Sequence changes in a minibinder against an archaeal RelE/StbE

The target is the mRNA interferase RelE/StbE from Archaea.

Target sequence: MSYSLFISSECKKEIKKLTRKNVQLENILEKKIKDILENPTRFKPLRNELAGHYRVHIMTSFVLIFTVDLEERTVSLVHFSHHDDAYKR

Starting binder sequence: SDELFEGALYEFDDLLDSGASVDELVRFFRRTVRRYAAAGLMTPESARELVRLMAFRVSLYFDEEELARFREAAEAFVRRQ

The two are predicted to dock like this:
């Protein structure tokens, strides 16, 4: 059984901004999300203060952060950013 | 197949950015399927892919109820092809 998808309002705004005028990135992101929903636990979780979060790279330039709820079988997209911006304080 | 719908998806994004309604988006989807079918470029698999790609975009602008309306209308149209 596949996982359900939730995208936070903030993450929706980030996706719209970063994929504006970039159909290729939008399609690549959709395909990656589909792959995540099929088997989210194949990805390595983050450690320390981001425990329970997962990170994947989209192309070479972007980072997608998500969480997985195994009981509700839900993947939640939390953050999408350009790699250089992903670690800004 | 990623490239097949590129131009149509640019137009779809422009419609979303301009505030198109779900009904307008469904009409655009139907016109797109008809255009590609007339050109010999549509299969059941590629039509389902187009639904997926457009529904993802709709999900960024609309709530779950409106997304469901788009998806059901698009899927129903594909089934009648």
């Amino acid at each position: 059984m596949s996982y359900s998808l939730f995208i936070s309002s903030e993450c929706k705004k980030e996706i719209k901004k970063l994929t504006r005028k970039n159909v290729q990135l939008e399609n690549i992101l959709e395909k990656k999300i589909k792959d995540i929903l099929e088997n989210p636990t194949r990805f390595k979780p983050l450690r320390n203060e981001l425990a329970g979060h997962y990170r994947v790279h989209i192309m070479t330039s972007f980072v997608l952060i998500f969480t997985v709820d195994l009981e509700e079988r839900t993947v939640s997209l939390v953050h999408f950013s350009h790699h250089d911006d992903a670690y800004k304080r | 197949s990623d490239e097949l719908f590129e131009g149509a998806l640019y137009e779809f994004d422009d419609l979303l950015d301009s505030g198109a309604s779900v009904d307008e988006l469904v009409r655009f989807f139907r016109r797109t399927v008809r255009r590609y079918a007339a050109a010999g470029l549509m299969t059941p698999e590629s039509a389902r892919e187009l639904v997926r790609l457009m529904a993802f975009r709709v999900s960024l602008y609309f709530d779950e109820e409106e997304l469901a309306r788009f998806r059901e209308a698009a899927e129903a149209f594909v089934r009648r092809q």

All structures and binding outcomes here are computed predictions, not measurements.

The predicted effect of Asp2Val + Asp63Ser on binding is positive. In the binder's first helix, Asp2 only grazes target Asn27, whereas valine rests against both Val23 and Asn27. On the third helix, binder Phe56 also gains contact with target Ile15 and Glu26. Binder loop position 63 has no stable partner either way, so a nonpolar side chain covering target Val23 is the likelier explanation. This variant becomes the baseline.

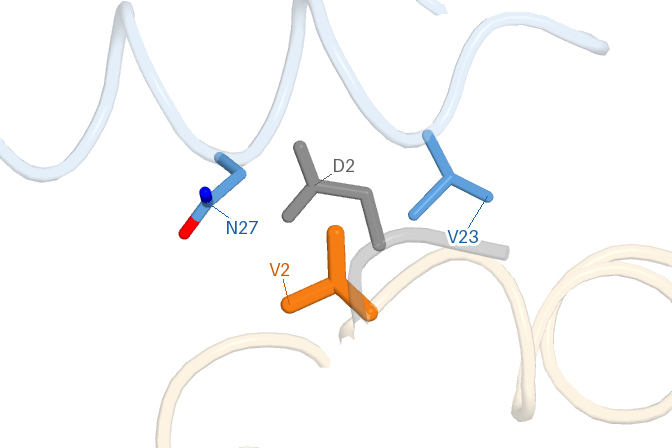
Asp2Val beside target Val23 and Asn27 (blue), with the old side chain (gray) overlaid on the pose of the new one (orange). In every panel, a dashed line is a polar contact in that particular model; the discussion ignores those that don't recur across predictions.

In silico, Val2Asp + Ala73Arg should lower affinity for the target. Restoring aspartate gives up the packing against target Val23 and Asn27, along with the added contacts of binder Phe56. Position 73, in the binder's fourth helix, stays out of the interface. The reversal supports Val2 as the source of the earlier gain, and the baseline stands.

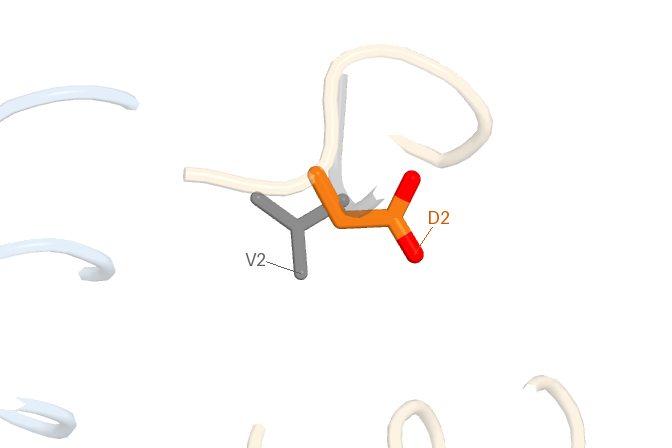
Val2Asp, with the old binder overlaid on the new pose and no target residue near enough to draw.

Predicted affinity class for Arg57Ser + Glu64Asn: essentially unaltered. Arg57, in the binder's third helix, lies against target Glu26, and serine hydrogen-bonds to that same residue, so one contact may compensate for the other. Binder position 64 has no lasting contact before or after. Neither change is kept.

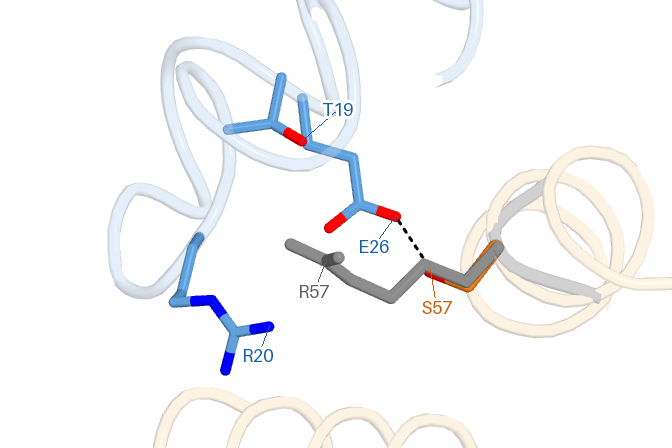
Arg57Ser with target Thr19, Arg20 and Glu26.

The variant Glu6Lys + Leu53Gly + Phe56His + Arg57Tyr gives a large predicted affinity loss. No reliable bound arrangement emerges. In the baseline, binder Phe56 sits among target Ile15, Glu26, Leu29, Glu30 and Ile33, while binder Leu53 covers target Glu26 and Asn27. A more polar histidine and a helix-weakening glycine could undo this packing, though their effects cannot be separated from the other changes. The baseline stays.

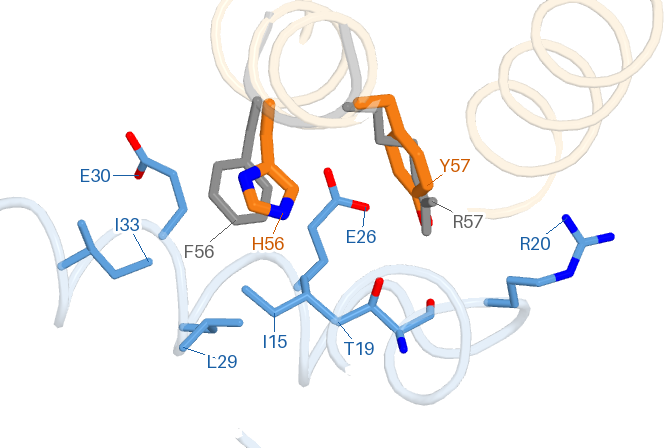
Phe56His + Arg57Tyr overlaid on the earlier pose, with target residues including Ile15, Glu26, Leu29 and Ile33.

Leu9Phe + Asp17Tyr + Arg52Tyr + Leu60Tyr is predicted to make the binder bind much worse. The complex is too uncertain to read new contacts. The changes remove the binder's salt bridges from Asp17 to target Arg20 and from Arg52 to target Glu30. They also put larger rings where Leu9 meets target Val23 and Leu60 meets target Ile15 and Lys16. Lost charge pairing and crowding are both possible, and the variant is dropped.

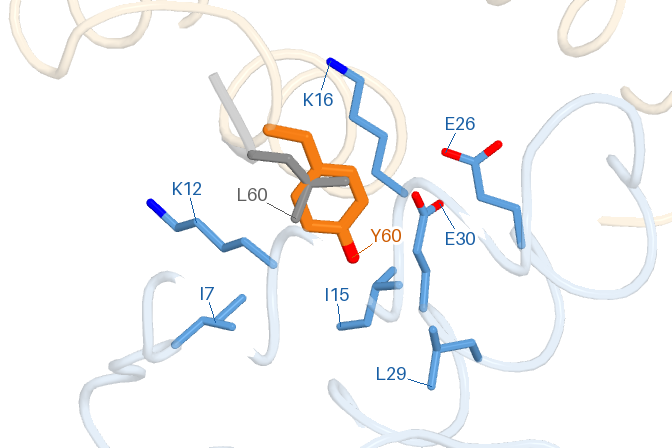
Leu60Tyr with target residues including Ile7, Lys12, Ile15 and Lys16.

With Val2Glu + Leu60Phe + Tyr61His + Ser63Asp in place, the binder is expected to bind far worse. It has no dependable placement on the target. Glutamate returns a charge to binder position 2, where aspartate appears unfavorable, and both binder residues lying against target Lys16, Leu60 and Tyr61, are replaced. Both ends of the interface may therefore suffer. Nothing is carried forward.

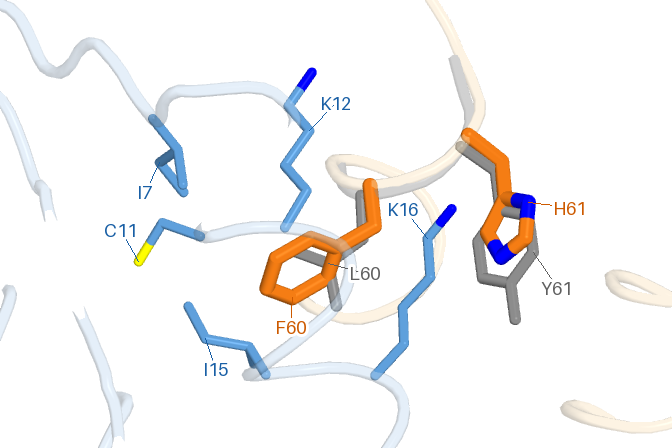
Leu60Phe + Tyr61His overlaid on the earlier pose, with target Ile7, Cys11, Lys12, Ile15 and Lys16.

The computed effect of Glu3Ile + Arg52Ser on binding is about neutral. Binder Arg52 pairs with target Glu30 and hydrogen-bonds to Asn27, but also sits near the positive charge of target Lys31. Serine instead hydrogen-bonds to target Glu30 and Lys34, and relief from repulsion may help offset the lost salt bridge. Binder position 3 only brushes the target with either side chain. The baseline is unchanged.

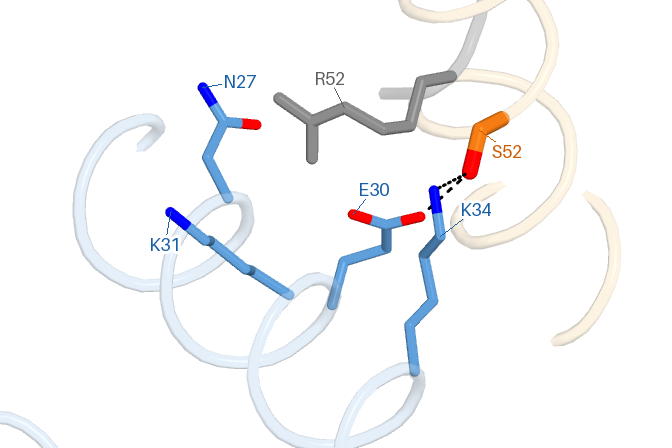
Arg52Ser with target Asn27, Glu30, Lys31 and Lys34.

In silico, Glu6Gln + Tyr10Asp + Ser18Arg should raise affinity for the target. All lie in the binder's first helix. Gln6 keeps the glutamate's contact with target Val23, adds Lys21, and hydrogen-bonds to the backbone of Asn22 and Val23. Its amide can both donate and accept hydrogen bonds, which may suit this exposed backbone. Binder Asp10 replaces tyrosine packing with a salt bridge to target Lys21, while binder Arg18 finds no steady partner. The credit cannot be divided, and all three enter the baseline.

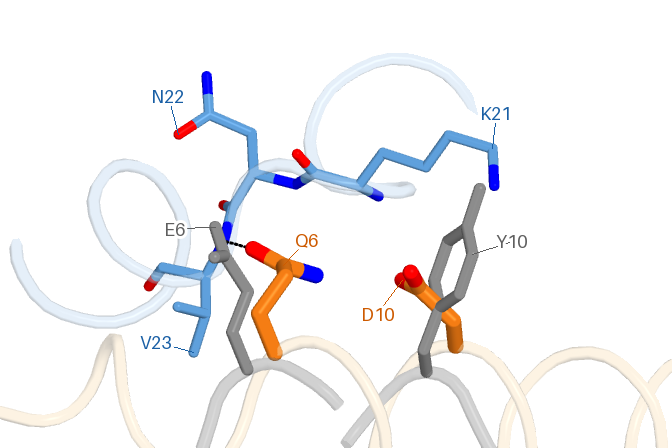
Glu6Gln + Tyr10Asp with target Lys21, Asn22 and Val23.

Predicted affinity class for Ser59Leu + Glu64Asn: severely compromised. Binder Ser59 only skims target Lys12, whereas leucine reaches Leu5 and Ile7 on a target strand, and binder Asn64 hydrogen-bonds to the backbone of that Leu5. Meanwhile, binder Val2 loses target Asn27, and binder Gln6 loses its packing with target Lys21 and its bond to the Val23 backbone. Reaching the strand may come at the expense of the first helix. The pair is set aside.

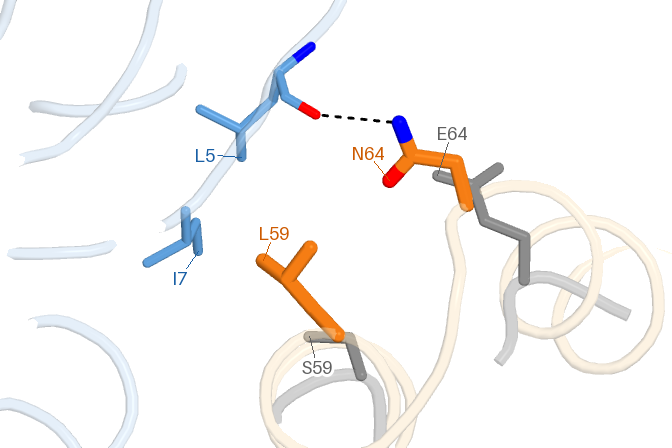
Ser59Leu + Glu64Asn with target Leu5 and Ile7.

The variant Glu3Ile + Asp13Glu + Leu53Gln gives a steep predicted affinity loss. No trustworthy complex results. In the baseline, binder Leu53 lies against target Val23 and Glu26, and binder Asp13 against target Arg20. Since Glu3Ile is tolerated in an earlier variant, suspicion falls on the polar glutamine at a packing position or the longer acid at 13. The baseline holds.

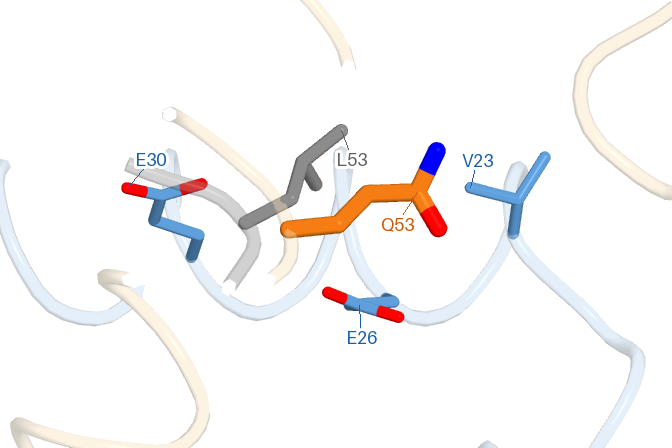
Leu53Gln with target Val23, Glu26 and Glu30.

Val2Phe + Arg52Gly makes the modelled binder bind much worse. Its position on the target becomes uncertain. Phenylalanine may be too large for the space beside target Val23 and Asn27. Glycine removes the bonds to target Asn27 and Glu30, offers no replacement hydroxyl as serine does, and could loosen the binder's third helix. Both changes are discarded.

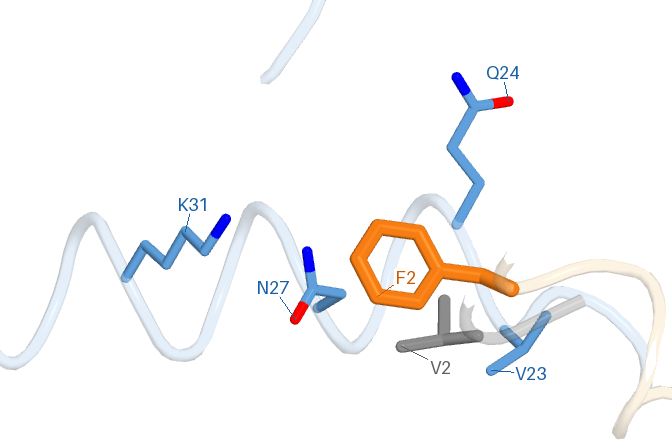
Val2Phe with target Val23, Gln24, Asn27 and Lys31.

With Gln6Glu + Asp13Asn + Leu60Phe in place, the binder is expected to bind far more weakly. Binder Glu6 still touches target Val23 but loses Lys21 and the backbone hydrogen bonds. Uncharged binder Asn13 scarcely reaches target Arg20. Binder Phe60 adds target Ile7 but gives up the backbone hydrogen bond to Lys16. Each change sacrifices a polar interaction, so any could contribute, and none is kept.

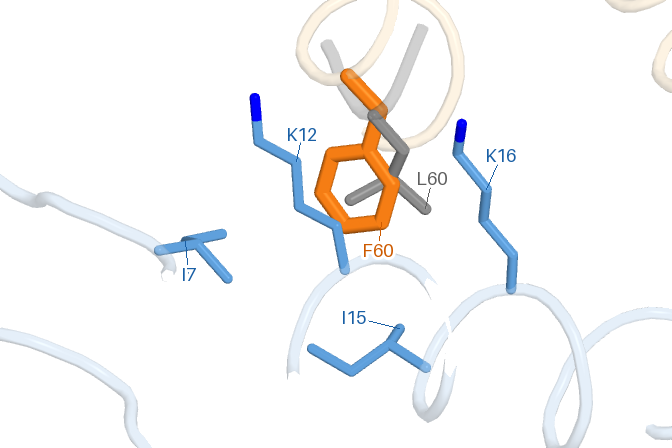
Leu60Phe with target Ile7, Lys12, Ile15 and Lys16.

The predicted effect of Val2Thr + Gln6Glu + Tyr61Ser on binding is strongly negative. With no credible bound structure, only the old contacts offer clues. Threonine adds polarity beside target Val23, glutamate removes the amide that bonds to the target backbone, and serine removes the ring against target Lys16. Gln6Glu is shared with the previous variant, which suggests a role without isolating it. The baseline remains.

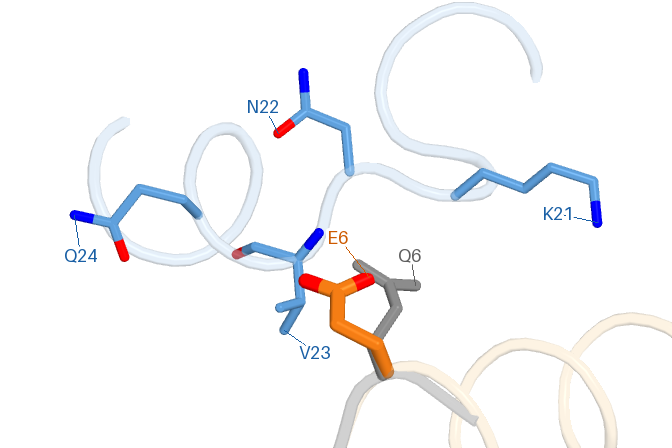
Gln6Glu overlaid on the earlier pose, with target Lys21, Asn22, Val23 and Gln24.

In silico, Ser1Asp + Arg57Lys + Ser59Leu + Glu64Asn should raise affinity for the target. Binder Lys57 preserves the packing and salt bridge with target Glu26, binder Leu59 meets target Ile7, and binder Arg52 gains packing against target Glu30 and Lys31. Binder Asp1 and Asn64 have no stable partners. Unlike with Ser59Leu + Glu64Asn alone, binder Val2 and Gln6 keep their packing. Ser1Asp, Arg57Lys or both apparently make that pair acceptable, though the contacts do not show how. All four join the baseline.

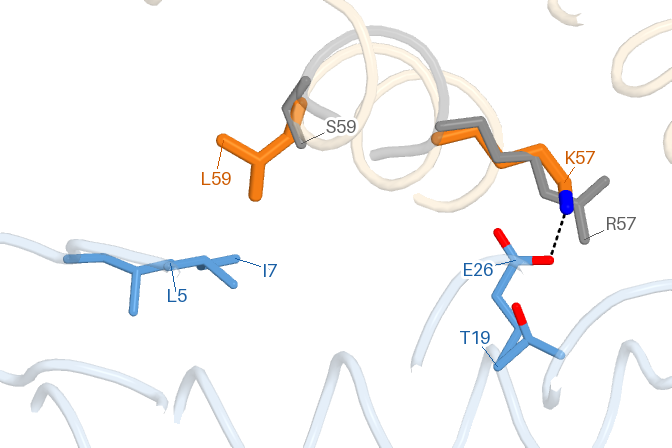
Arg57Lys + Ser59Leu with target Leu5, Ile7, Thr19 and Glu26.

Predicted affinity class for Glu3Leu + Arg52Tyr + Leu60Trp: heavily compromised. The binder cannot be placed reliably. In this baseline, binder Glu3 hydrogen-bonds to target Gln24, which a leucine side chain cannot do. Tyrosine forfeits the salt bridge to target Glu30, and tryptophan may overfill the site formed by target Lys12, Ile15 and Lys16. The variant is not adopted.

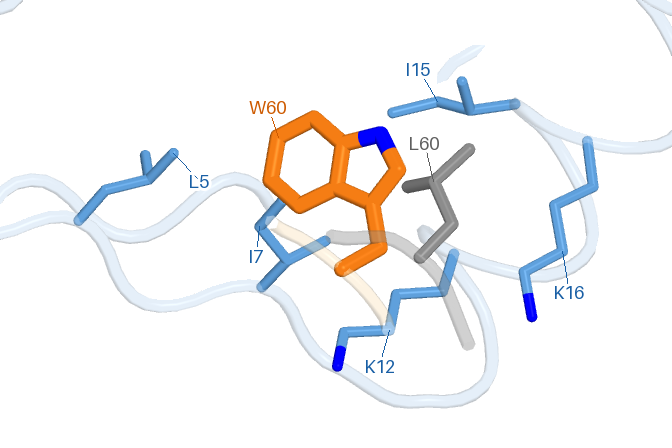
Leu60Trp with target Leu5, Ile7, Lys12, Ile15 and Lys16.

The variant Glu3Ile + Leu53Phe + Leu59Pro + Tyr61Arg gives a large predicted affinity loss. The bound arrangement is again unresolved. Proline may distort the binder's third helix, arginine brings a positive charge toward target Lys16, and phenylalanine may crowd target Glu26 and Asn27. Isoleucine also removes the hydrogen bond to target Gln24. No single cause is established, and the baseline is retained.

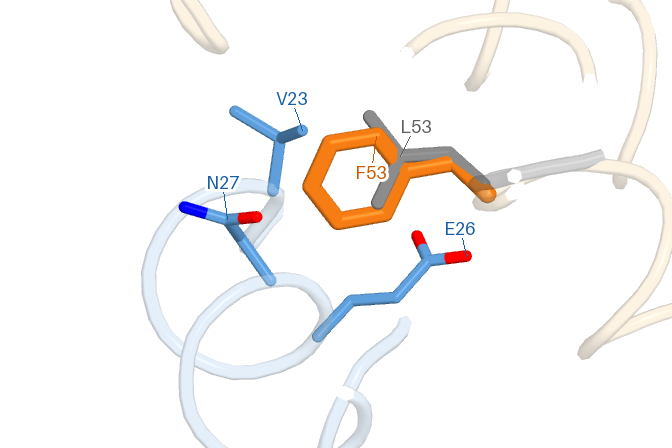
Leu53Phe overlaid on the earlier pose, with target Val23, Glu26 and Asn27.

The best design carries Ser1Asp + Asp2Val + Glu6Gln + Tyr10Asp + Ser18Arg + Arg57Lys + Ser59Leu + Asp63Ser + Glu64Asn. Its interface is confidently modelled, and it is predicted to bind far better than the start.

Final binder sequence: DVELFQGALDEFDDLLDRGASVDELVRFFRRTVRRYAAAGLMTPESARELVRLMAFKVLLYFSNEELARFREAAEAFVRRQ

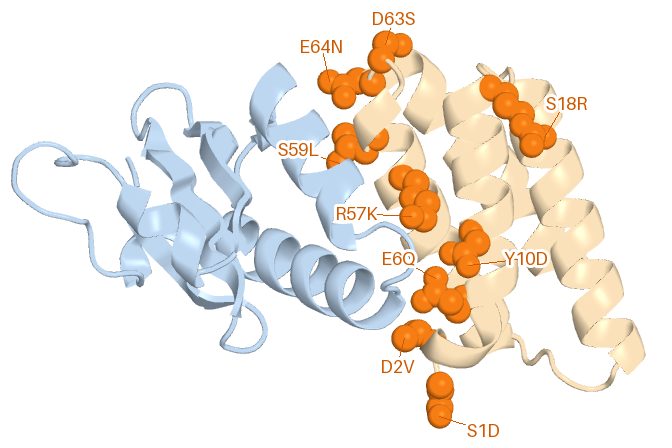
The final complex, with the target pale blue, the binder pale orange and side chains that differ from the start as orange spheres.

The predictions favor a binder that engages this target through its first and third helices. On the first, they favor a compact nonpolar valine at 2 against target Val23 and Asn27, and glutamine at 6 to bond with the backbone around target Val23. Binder Leu9 adds packing there, Glu3 bonds to target Gln24, and the binder's Asp13, Asp14 and Asp17 gather around target Arg20.

On the third helix, the favored design keeps Phe56 against the target's hydrophobic Ile15, Leu29 and Ile33. It has leucines at 53 and 60, and Tyr61 along target Lys16. Binder Arg52 and Lys57 pair with target Glu30 and Glu26, although a hydrogen-bonding serine appears tolerated at either position. Leucine at 59 reaches target Ile7, but is favored only in the combination that preserves the first helix's packing.

The predictions disfavor variants with an acid at binder position 2, aromatic rings at 2 or 60, replacements for Leu53, Phe56 or Tyr61, or glycine or proline in the third helix. These warnings come from combined changes, so they are less certain for any one residue.